# Minibinder rounds against MoaB

The target is the molybdenum cofactor biosynthesis protein MoaB from Candidatus Verstraetearchaeota.

Target sequence: MFSTSTREGAAIHAADHHKDLPKNLRFMVIVTSDTIVAAKEKGEPCQDISGDVAISLIASHGFKVSKRIYLPNRLDAILKETKSGTASGSNDVVIIIGGTGLSRRDVSVEAVSPLFEKHIPGFGEIFRHLSYGAVGTSAIASRATAGVLNGTLVFILPGSPEAVKMALEQIVIPEAPHLIKMVRG

Starting binder sequence: VFLEINVPNPEEDEEIREAAERQFARHKDEGNYDSARVVREDGRYYLRFFDANGRVVRQVPLENVRR

This is the structural model for those sequences.
């Protein structure tokens, strides 16, 4: 064990911490969309572009997606599946796509955020900062957030493919191994 | 292999989802599958396994599910 506690040790400790990071993180993806759920039930053509982006990015960085679940925009459904997906031994990270806006049908934050044992306010702050660079003050309408539940990281993302790519590529994937180690260590 | 599930009716689909996860866990390592999906045909539910080309390569009925 080579941890140090000097001023340079804070930087070195962070680097050493990253060297021992878990490499085989398991992701679950929840997509909430009344439109997609209805189309799939009817057997109609539809594409979950945002979920496809998420799965492709996660896989391209060497992580595993074990499951993708499509849910209607209902609080009870999202709460139930999040509890199931965060159950002990199920997943390391749960990604919820959709339901972060201000409409009546945007209920993902309300469904899940009250369950968090710890909130990760820095995620939402950095996400909105990055989003501001792309869309300006419209970023204030997004309620993207993250937290910890049963030793599992939960990220609630906006539904657009661009928002999913930004959040996963620039925040979640780079930081999830370190965050999981902190949560479980 | 990942599992894909569509849950249009949460109140009605709990038994189907649980059955799908049991059958997925039971069968996912028995072949070279790319993905598995819950499908409904003629009032019955199946877990359908696909190869990397999107071809159906196995299908199992789901236990104790509603019609």
């Amino acid at each position: 064990m080579f941890s140090t506690s000097t001023r340079e040790g804070a930087a070195i400790h962070a680097a050493d911490h990253h060297k021992d990071l878990p490499k085989n993180l398991r992701f679950m993806v929840i997509v909430t969309s009344d439109t997609i759920v209805a189309a799939k039930e009817k057997g109609e053509p539809c594409q979950d572009i945002s979920g496809d982006v998420a799965i492709s990015l996660i896989a391209s960085h060497g992580f595993k997606v074990s499951k993708r679940i499509y849910l209607p925009n209902r609080l009870d459904a999202i709460l139930k599946e999040t509890k199931s997906g965060t159950a002990s031994g199920s997943n390391d990270v749960v990604i919820i796509i959709g339901g972060t806006g201000l409409s009546r049908r945007d209920v993902s934050v309300e469904a899940v955020s009250p369950l968090f044992e710890k909130h990760i306010p820095g995620f939402g702050e950095i996400f909105r900062h990055l989003s501001y660079g792309a869309v300006g003050t419209s970023a204030i309408a997004s309620r993207a957030t993250a937290g910890v539940l049963n030793g599992t990281l939960v990220f609630i993302l906006p539904g657009s493919p661009e928002a999913v790519k930004m959040a996963l590529e620039q925040i979640v994937i780079p930081e999830a191994p370190h965050l999981i180690k902190m949560v479980r260590g | 292999v990942f599992l894909e599930i569509n849950v249009p009716n949460p109140e009605e689909d709990e038994e189907i989802r649980e059955a799908a996860e049991r059958q997925f866990a039971r069968h996912k390592d028995e072949g070279n599958y790319d993905s598995a999906r819950v499908v409904r045909e003629d009032g019955r539910y199946y877990l359908r396994f696909f190869d990397a080309n999107g071809r159906v390569v196995r299908q199992v009925p789901l236990e104790n599910v509603r019609r």

Both the structures and the effects described here are computed by a prediction model, not measured, and real binding may differ.

## F2V, I5L, E14H

This round starts from the starting design, which is the first current lead. F2 and I5 sit on the binder's first strand. F2 rests against the target's S66, while the backbone of I5 hydrogen-bonds with the target's R68 and Y70. E14, on the binder's first helix, forms a salt bridge with the target's K80. The substitutions give valine at 2, leucine at 5 and histidine at 14.

Together they are predicted to destabilize the complex severely, and the starting design stays the current lead. The model no longer places the binder convincingly, so no new contacts can be read. One likely factor is that histidine, mostly neutral at ordinary pH, is a weaker partner for a lysine than glutamate is. The round can't say which substitution matters most.

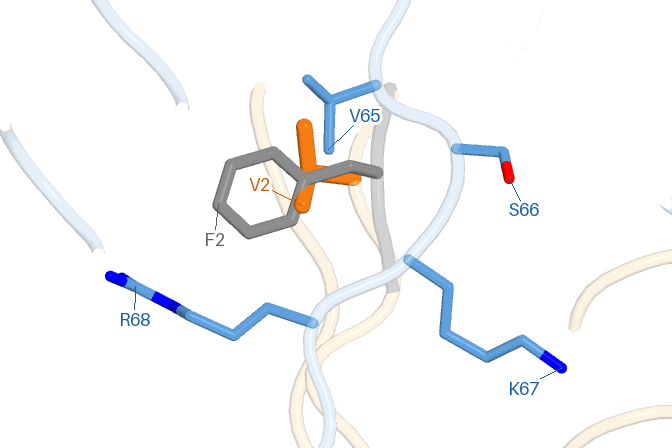
F2V, with the old side chain in gray, the new one in orange and the target's V65, S66, K67 and R68 in blue, the variant laid onto the earlier design's pose. Each close-up shows one of several predicted models, with close polar atoms joined by dashes; some don't hold up in repeat predictions, and the text doesn't count them.

## E4D

E4 is on the first strand. Its acidic side chain forms salt bridges with the target's K40 and R68 and also lies against the target's Y70. Aspartate keeps the negative charge but is one carbon shorter.

A severe loss is the prediction here: E4D alone is expected to destabilize the complex, and the current lead is unchanged. The binder has no reliable placement, so the fate of the two salt bridges is unknown. Since the charge is the same, the shorter reach is the likely problem.

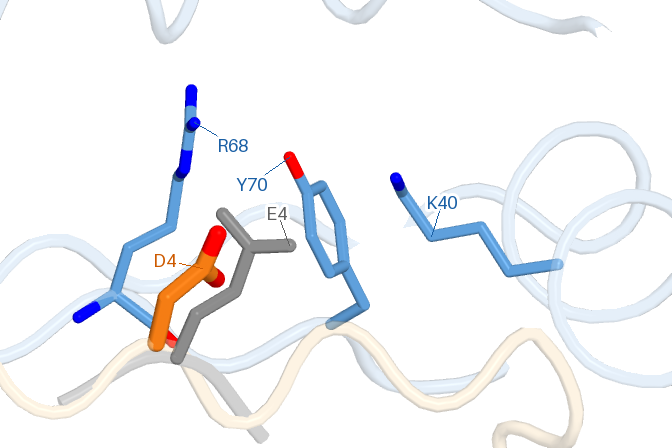
E4D beside the target's K40, R68 and Y70, the variant laid onto the earlier design's pose.

## E4Q, E11K, R17K

E4 again holds the target's K40 and R68. On the first helix, E11 forms a salt bridge with the target's R74, though it also lies near the like-charged D76. R17, further along that helix, pairs with the target's E81 but sits close to the positive K67. The substitutions remove the charge at 4, reverse it at 11 and keep it at 17.

The trio is predicted to destabilize the complex strongly, so the lead stays as it was. Once more there is no trustworthy pose to read. A neutral glutamine can't form salt bridges, and a lysine at 11 would face R74 with like charge; both probably hurt, but their shares can't be separated.

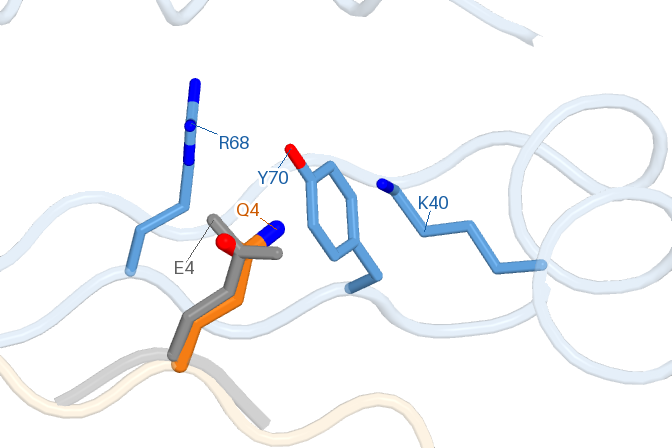
E4Q beside the target's K40, R68 and Y70, the variant laid onto the earlier design's pose.

## V1F, P8Y, E11L

V1, in the loop at the start of the chain, only grazes the target's S66. P8, in the loop between the first strand and the first helix, rests against the target's E41. E11 has its salt bridge with the target's R74. The new residues are phenylalanine, tyrosine and leucine, all larger or greasier than a surface site may welcome.

The model expects this combination to destabilize the complex by a wide margin, and it is not carried forward. The binder's position is again too uncertain to list contacts. Leucine has no charge with which to hold R74, which is a plausible part of the loss, but the two aromatic substitutions may contribute as well.

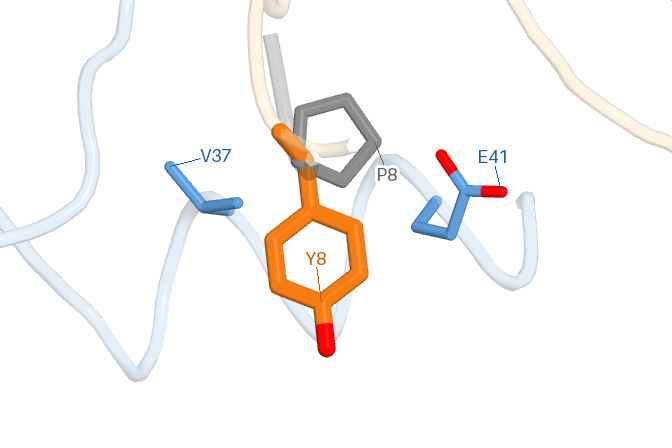
P8Y beside the target's V37 and E41.

## L3T, V7T, E14D

L3 and V7 both lie on the first strand. The backbone of L3 hydrogen-bonds with the target's S66 and R68, and its side chain covers part of K67. The backbone of V7 bonds with the target's Y70, and its side chain rests on L71. E14 forms its salt bridge with K80. Threonine replaces both hydrophobic residues, and aspartate shortens the acid at 14.

Severe destabilization of the complex is predicted, leaving the current lead in place. No dependable interface remains to inspect. Threonine is more polar than leucine or valine, so weaker hydrophobic contact along the strand is a reasonable suspicion, though the shorter acid at 14 is not ruled out.

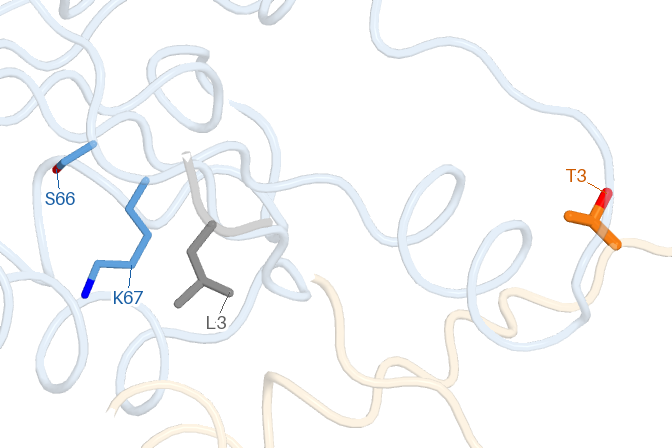
L3T beside the target's S66 and K67, the variant laid onto the earlier design's pose.

## F2Y

F2, near the start of the first strand, touches only the target's S66. Tyrosine keeps the aromatic ring and adds a hydroxyl group.

This single substitution is predicted to stabilize the complex, and the design carrying Y2 becomes the current lead. Y2 now packs against the target's I55, V65, S66 and R68, and it gains a hydrogen bond with R68. A ring that can both cover hydrophobic surface and hydrogen-bond probably suits this mixed patch better than a purely hydrophobic one.

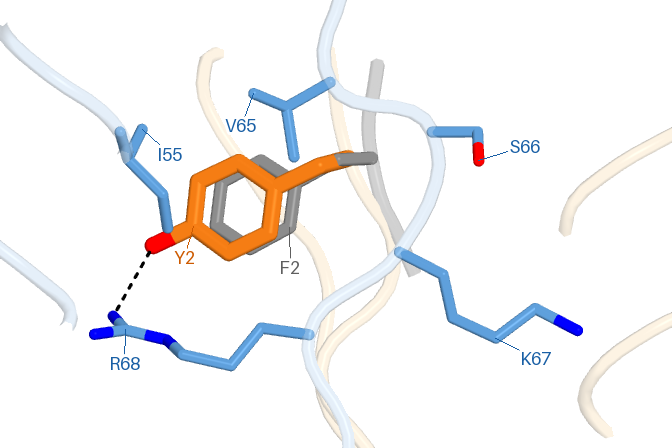
F2Y beside the target's I55, V65, S66, K67 and R68.

## P8A

Made on the lead with Y2, this round returns to P8, the loop residue resting against the target's E41. Alanine is smaller and lacks proline's rigid ring.

P8A by itself is predicted to destabilize the complex, a plain loss rather than a collapse, so P8 stays in the lead. A8 makes only faint contact with the target's V37 and E41. Elsewhere, E4 loses its salt bridge with R68, N6 its side-chain hydrogen bond to the backbone of V37, and E11 its salt bridge with R74. Alanine's smaller surface may explain the weak local contact; the more distant losses suggest a shift in how the binder sits.

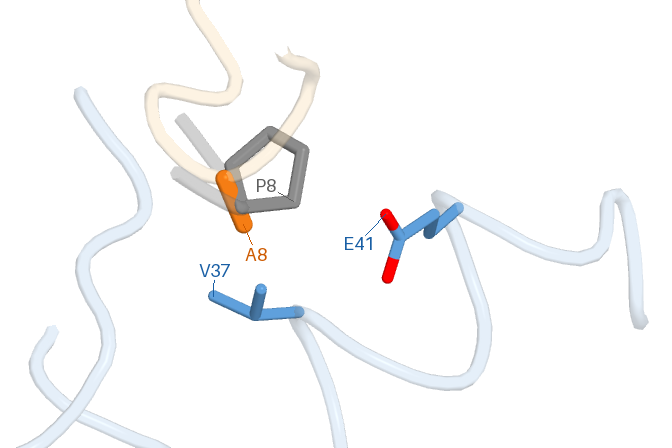
P8A beside the target's V37 and E41.

## P8A, R17Q, S35N

The same P8A is now joined by two other substitutions, again on the lead with Y2. R17 forms a salt bridge with the target's E81 while lying near the like-charged K67. S35, on the binder's second strand, has no lasting contact with the target. Glutamine at 17 is polar but neutral, and asparagine at 35 is a slightly larger polar residue.

As a set, these are predicted to stabilize the complex, and all three are carried into the new current lead. A8 rests against E41, Q17 hydrogen-bonds with E81, N35 still doesn't touch the target, and V7 gains contact with I69. Glutamine may help by keeping a link to E81 without placing a positive charge near K67. Because P8A alone is predicted to be harmful, the gain depends on its companions, but nothing here separates R17Q from S35N.

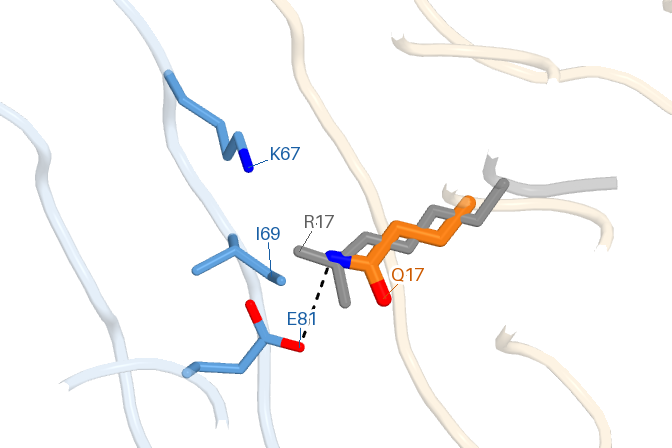
R17Q beside the target's K67, I69 and E81.

## Q17F

Q17, on the first helix, hydrogen-bonds with the target's E81. Phenylalanine is larger, aromatic and unable to make that kind of side-chain hydrogen bond.

The substitution is predicted to destabilize the complex, and Q17 is kept. F17 finds no lasting contact with the target at all. A hydrophobic ring is probably a poor match for a spot flanked by the charged K67 and E81.

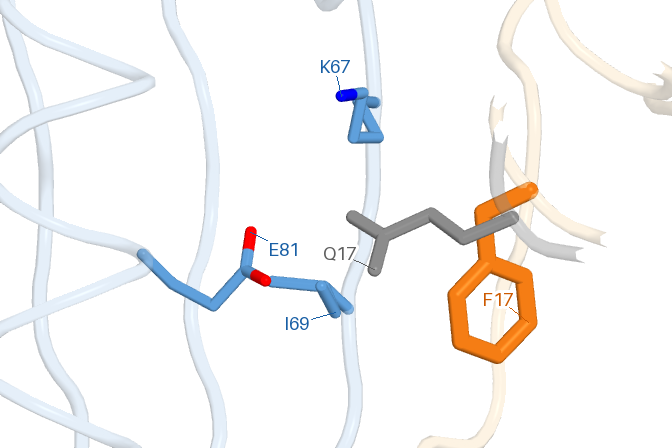
Q17F beside the target's K67, I69 and E81.

## A8P, I16V, N53S

This round puts proline back at 8, where A8 rests against the target's E41. I16, on the first helix, and N53, in a loop far along the chain, have no lasting contact with the target. Valine is slightly smaller than isoleucine, and serine is smaller than asparagine.

The complex is predicted to be about as stable as before, so the current lead keeps A8, I16 and N53. P8 touches E41 just as A8 does, and the other two positions remain out of contact. The unchanged contacts fit the unchanged prediction, although small opposing effects could be hidden in the set.

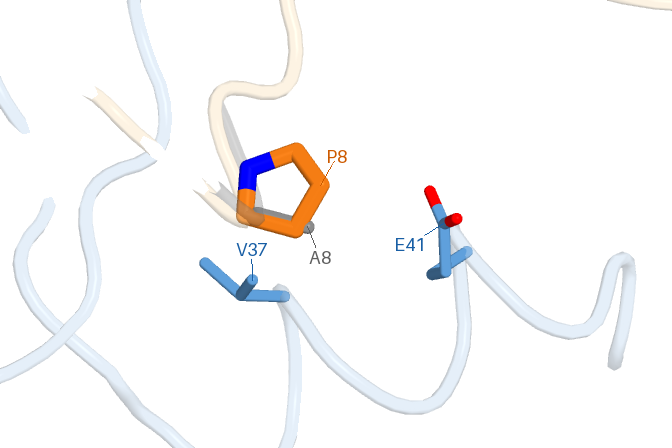
A8P beside the target's V37 and E41.

## Y2F, A8Y, E21W

Y2 packs on the target's I55, V65, S66 and R68 and hydrogen-bonds with R68. A8 rests against E41. E21, toward the far end of the first helix, forms a salt bridge with the target's K67. Phenylalanine removes the hydroxyl at 2, tyrosine adds bulk at 8, and tryptophan replaces the acid at 21.

A large destabilization of the complex is predicted, and none of the set is adopted. The binder is not placed with any confidence. Phenylalanine at 2 is already present in the starting design, which has a readable interface, so it is unlikely to account for the collapse alone. Tryptophan's lack of a negative charge to pair with K67 is a likely contributor, alongside the bulk at 8.

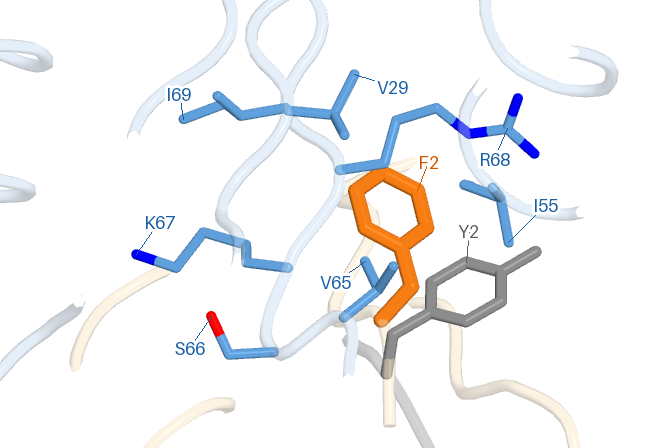
Y2F beside the target's V29, I55, V65, S66, K67, R68 and I69, the variant laid onto the earlier design's pose.

## E12R

E12 is near the start of the first helix and has no lasting contact with the target. Arginine is longer and reverses the charge.

E12R is predicted to stabilize the complex, and the design with R12 becomes the current lead. The new side chain forms a salt bridge with the target's E41. Opposite charges offer a simple explanation: an arginine can pair with E41, whereas a glutamate would be repelled by it.

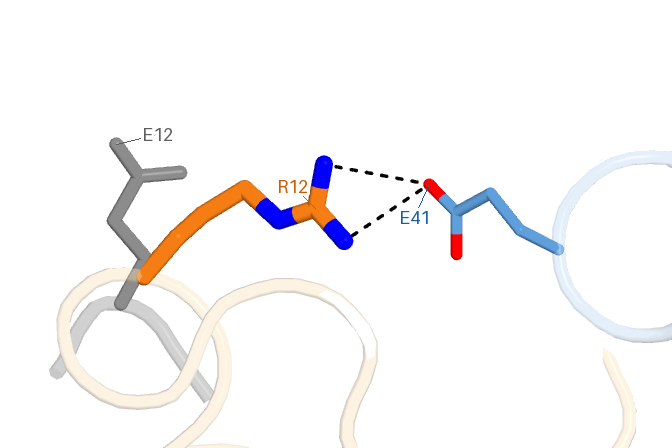
E12R beside the target's E41.

## E11L, R12A, F24L

E11 pairs with the target's R74, and R12 with E41. F24, near the end of the first helix, only brushes the target's S66. Leucine and alanine remove the charges at 11 and 12, while F24L exchanges an aromatic side chain for a smaller hydrophobic one.

The model expects the trio to destabilize the complex heavily, so the lead with R12 stands. None of the new residues holds a lasting contact with the target. Some contacts do appear elsewhere: L3 against K67, I5 against I69, and a hydrogen bond between N6 and E41. They evidently don't compensate, and the loss of two salt bridges is the likeliest reason.

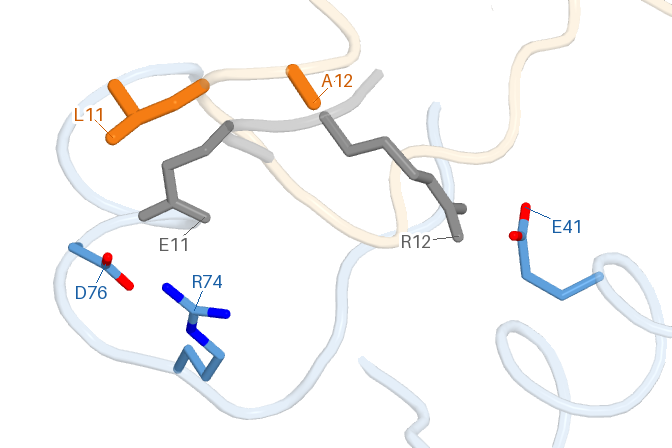
E11L and R12A beside the target's E41, R74 and D76.

## N6A

N6 is on the first strand. Its side chain hydrogen-bonds to the backbone of the target's V37, and it also rests against V37, K40 and Y70. Alanine keeps little more than the first carbon of that side chain.

Little change in the stability of the complex is predicted, and N6 remains in the lead. A6 still touches K40 and Y70 but loses V37. I5 gains contact with I69, while V7 loses L71 and E14 loses its salt bridge with K80. These gains and losses may roughly cancel, which would make the V37 hydrogen bond less decisive than it looks.

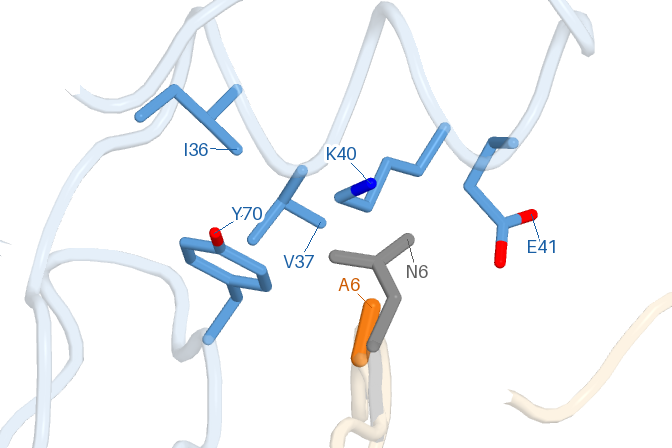
N6A beside the target's I36, V37, K40, E41 and Y70.

## F24L

Here the substitution at 24 stands alone. F24 has only its slight contact with the target's S66, and leucine is smaller and not aromatic.

F24L is predicted to destabilize the complex, and F24 is retained. L24 doesn't reach the target, yet L3, I5 and N6 make the same new contacts as in the E11L, R12A, F24L round. The contacts therefore don't explain the loss well. That trio is predicted to be more harmful than F24L alone, so E11L, R12A or both probably add damage of their own.

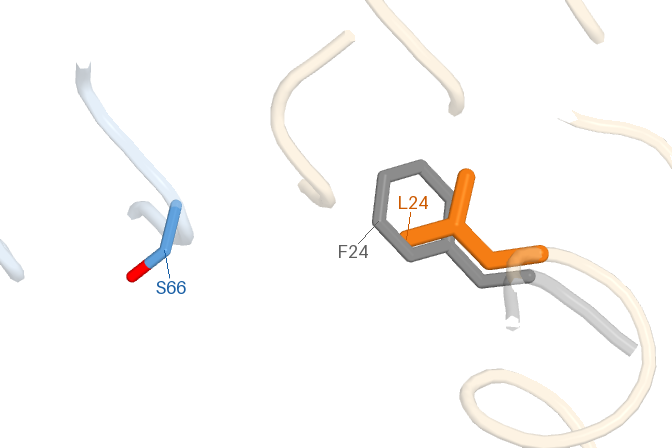
F24L beside the target's S66.

## The final design

The overall best is the lead from the E12R round. It carries F2Y, P8A, E12R, R17Q and S35N, and is predicted to stabilize the complex by a large margin over the starting design.

Final binder sequence: VYLEINVANPERDEEIQEAAERQFARHKDEGNYDNARVVREDGRYYLRFFDANGRVVRQVPLENVRR

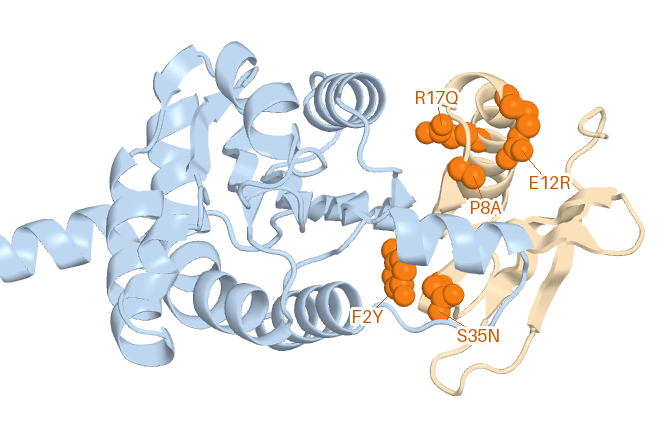
The whole final complex, with the target in pale blue, the binder in pale orange and the side chains that differ from the start as orange spheres.

## What this target wants from a binder

The predictions favor a first strand that pairs by backbone with the target's S66, R68 and Y70, through binder positions 3, 5 and 7. Hydrophobic side chains are the safer choice there, though threonine at 3 and 7 was tried only alongside E14D. At position 2, tyrosine is favored over phenylalanine, since it covers I55 and V65 and also bonds with R68. Position 4 calls for glutamate, which reaches K40 and R68: even aspartate is predicted to be very costly. Position 6 looks tolerant, with alanine about as good as asparagine.

The first helix works mainly through charge. An acid at 11 suits R74, arginine at 12 suits E41, and an acid at 21 suits K67, although the replacements at 11 and 21 were tested only in company. Glutamate at 14 can pair with K80, but that bridge may be dispensable, as its loss in the N6A round comes with little predicted change. At 17, glutamine is favored over phenylalanine; its advantage over arginine is less certain, because R17Q came with other substitutions.

Position 8 depends on its surroundings: alanine is predicted to hurt in one lead and to be about equal to proline in a later one. Tyrosine there appears only in sets that fail badly, so it is best treated with caution. Phenylalanine at 24 is worth keeping even though its contact is slight.

Above all, the predictions advise against shortening or neutralizing E4, placing a hydrophobic ring between K67 and E81, and giving up charges that match the target's own.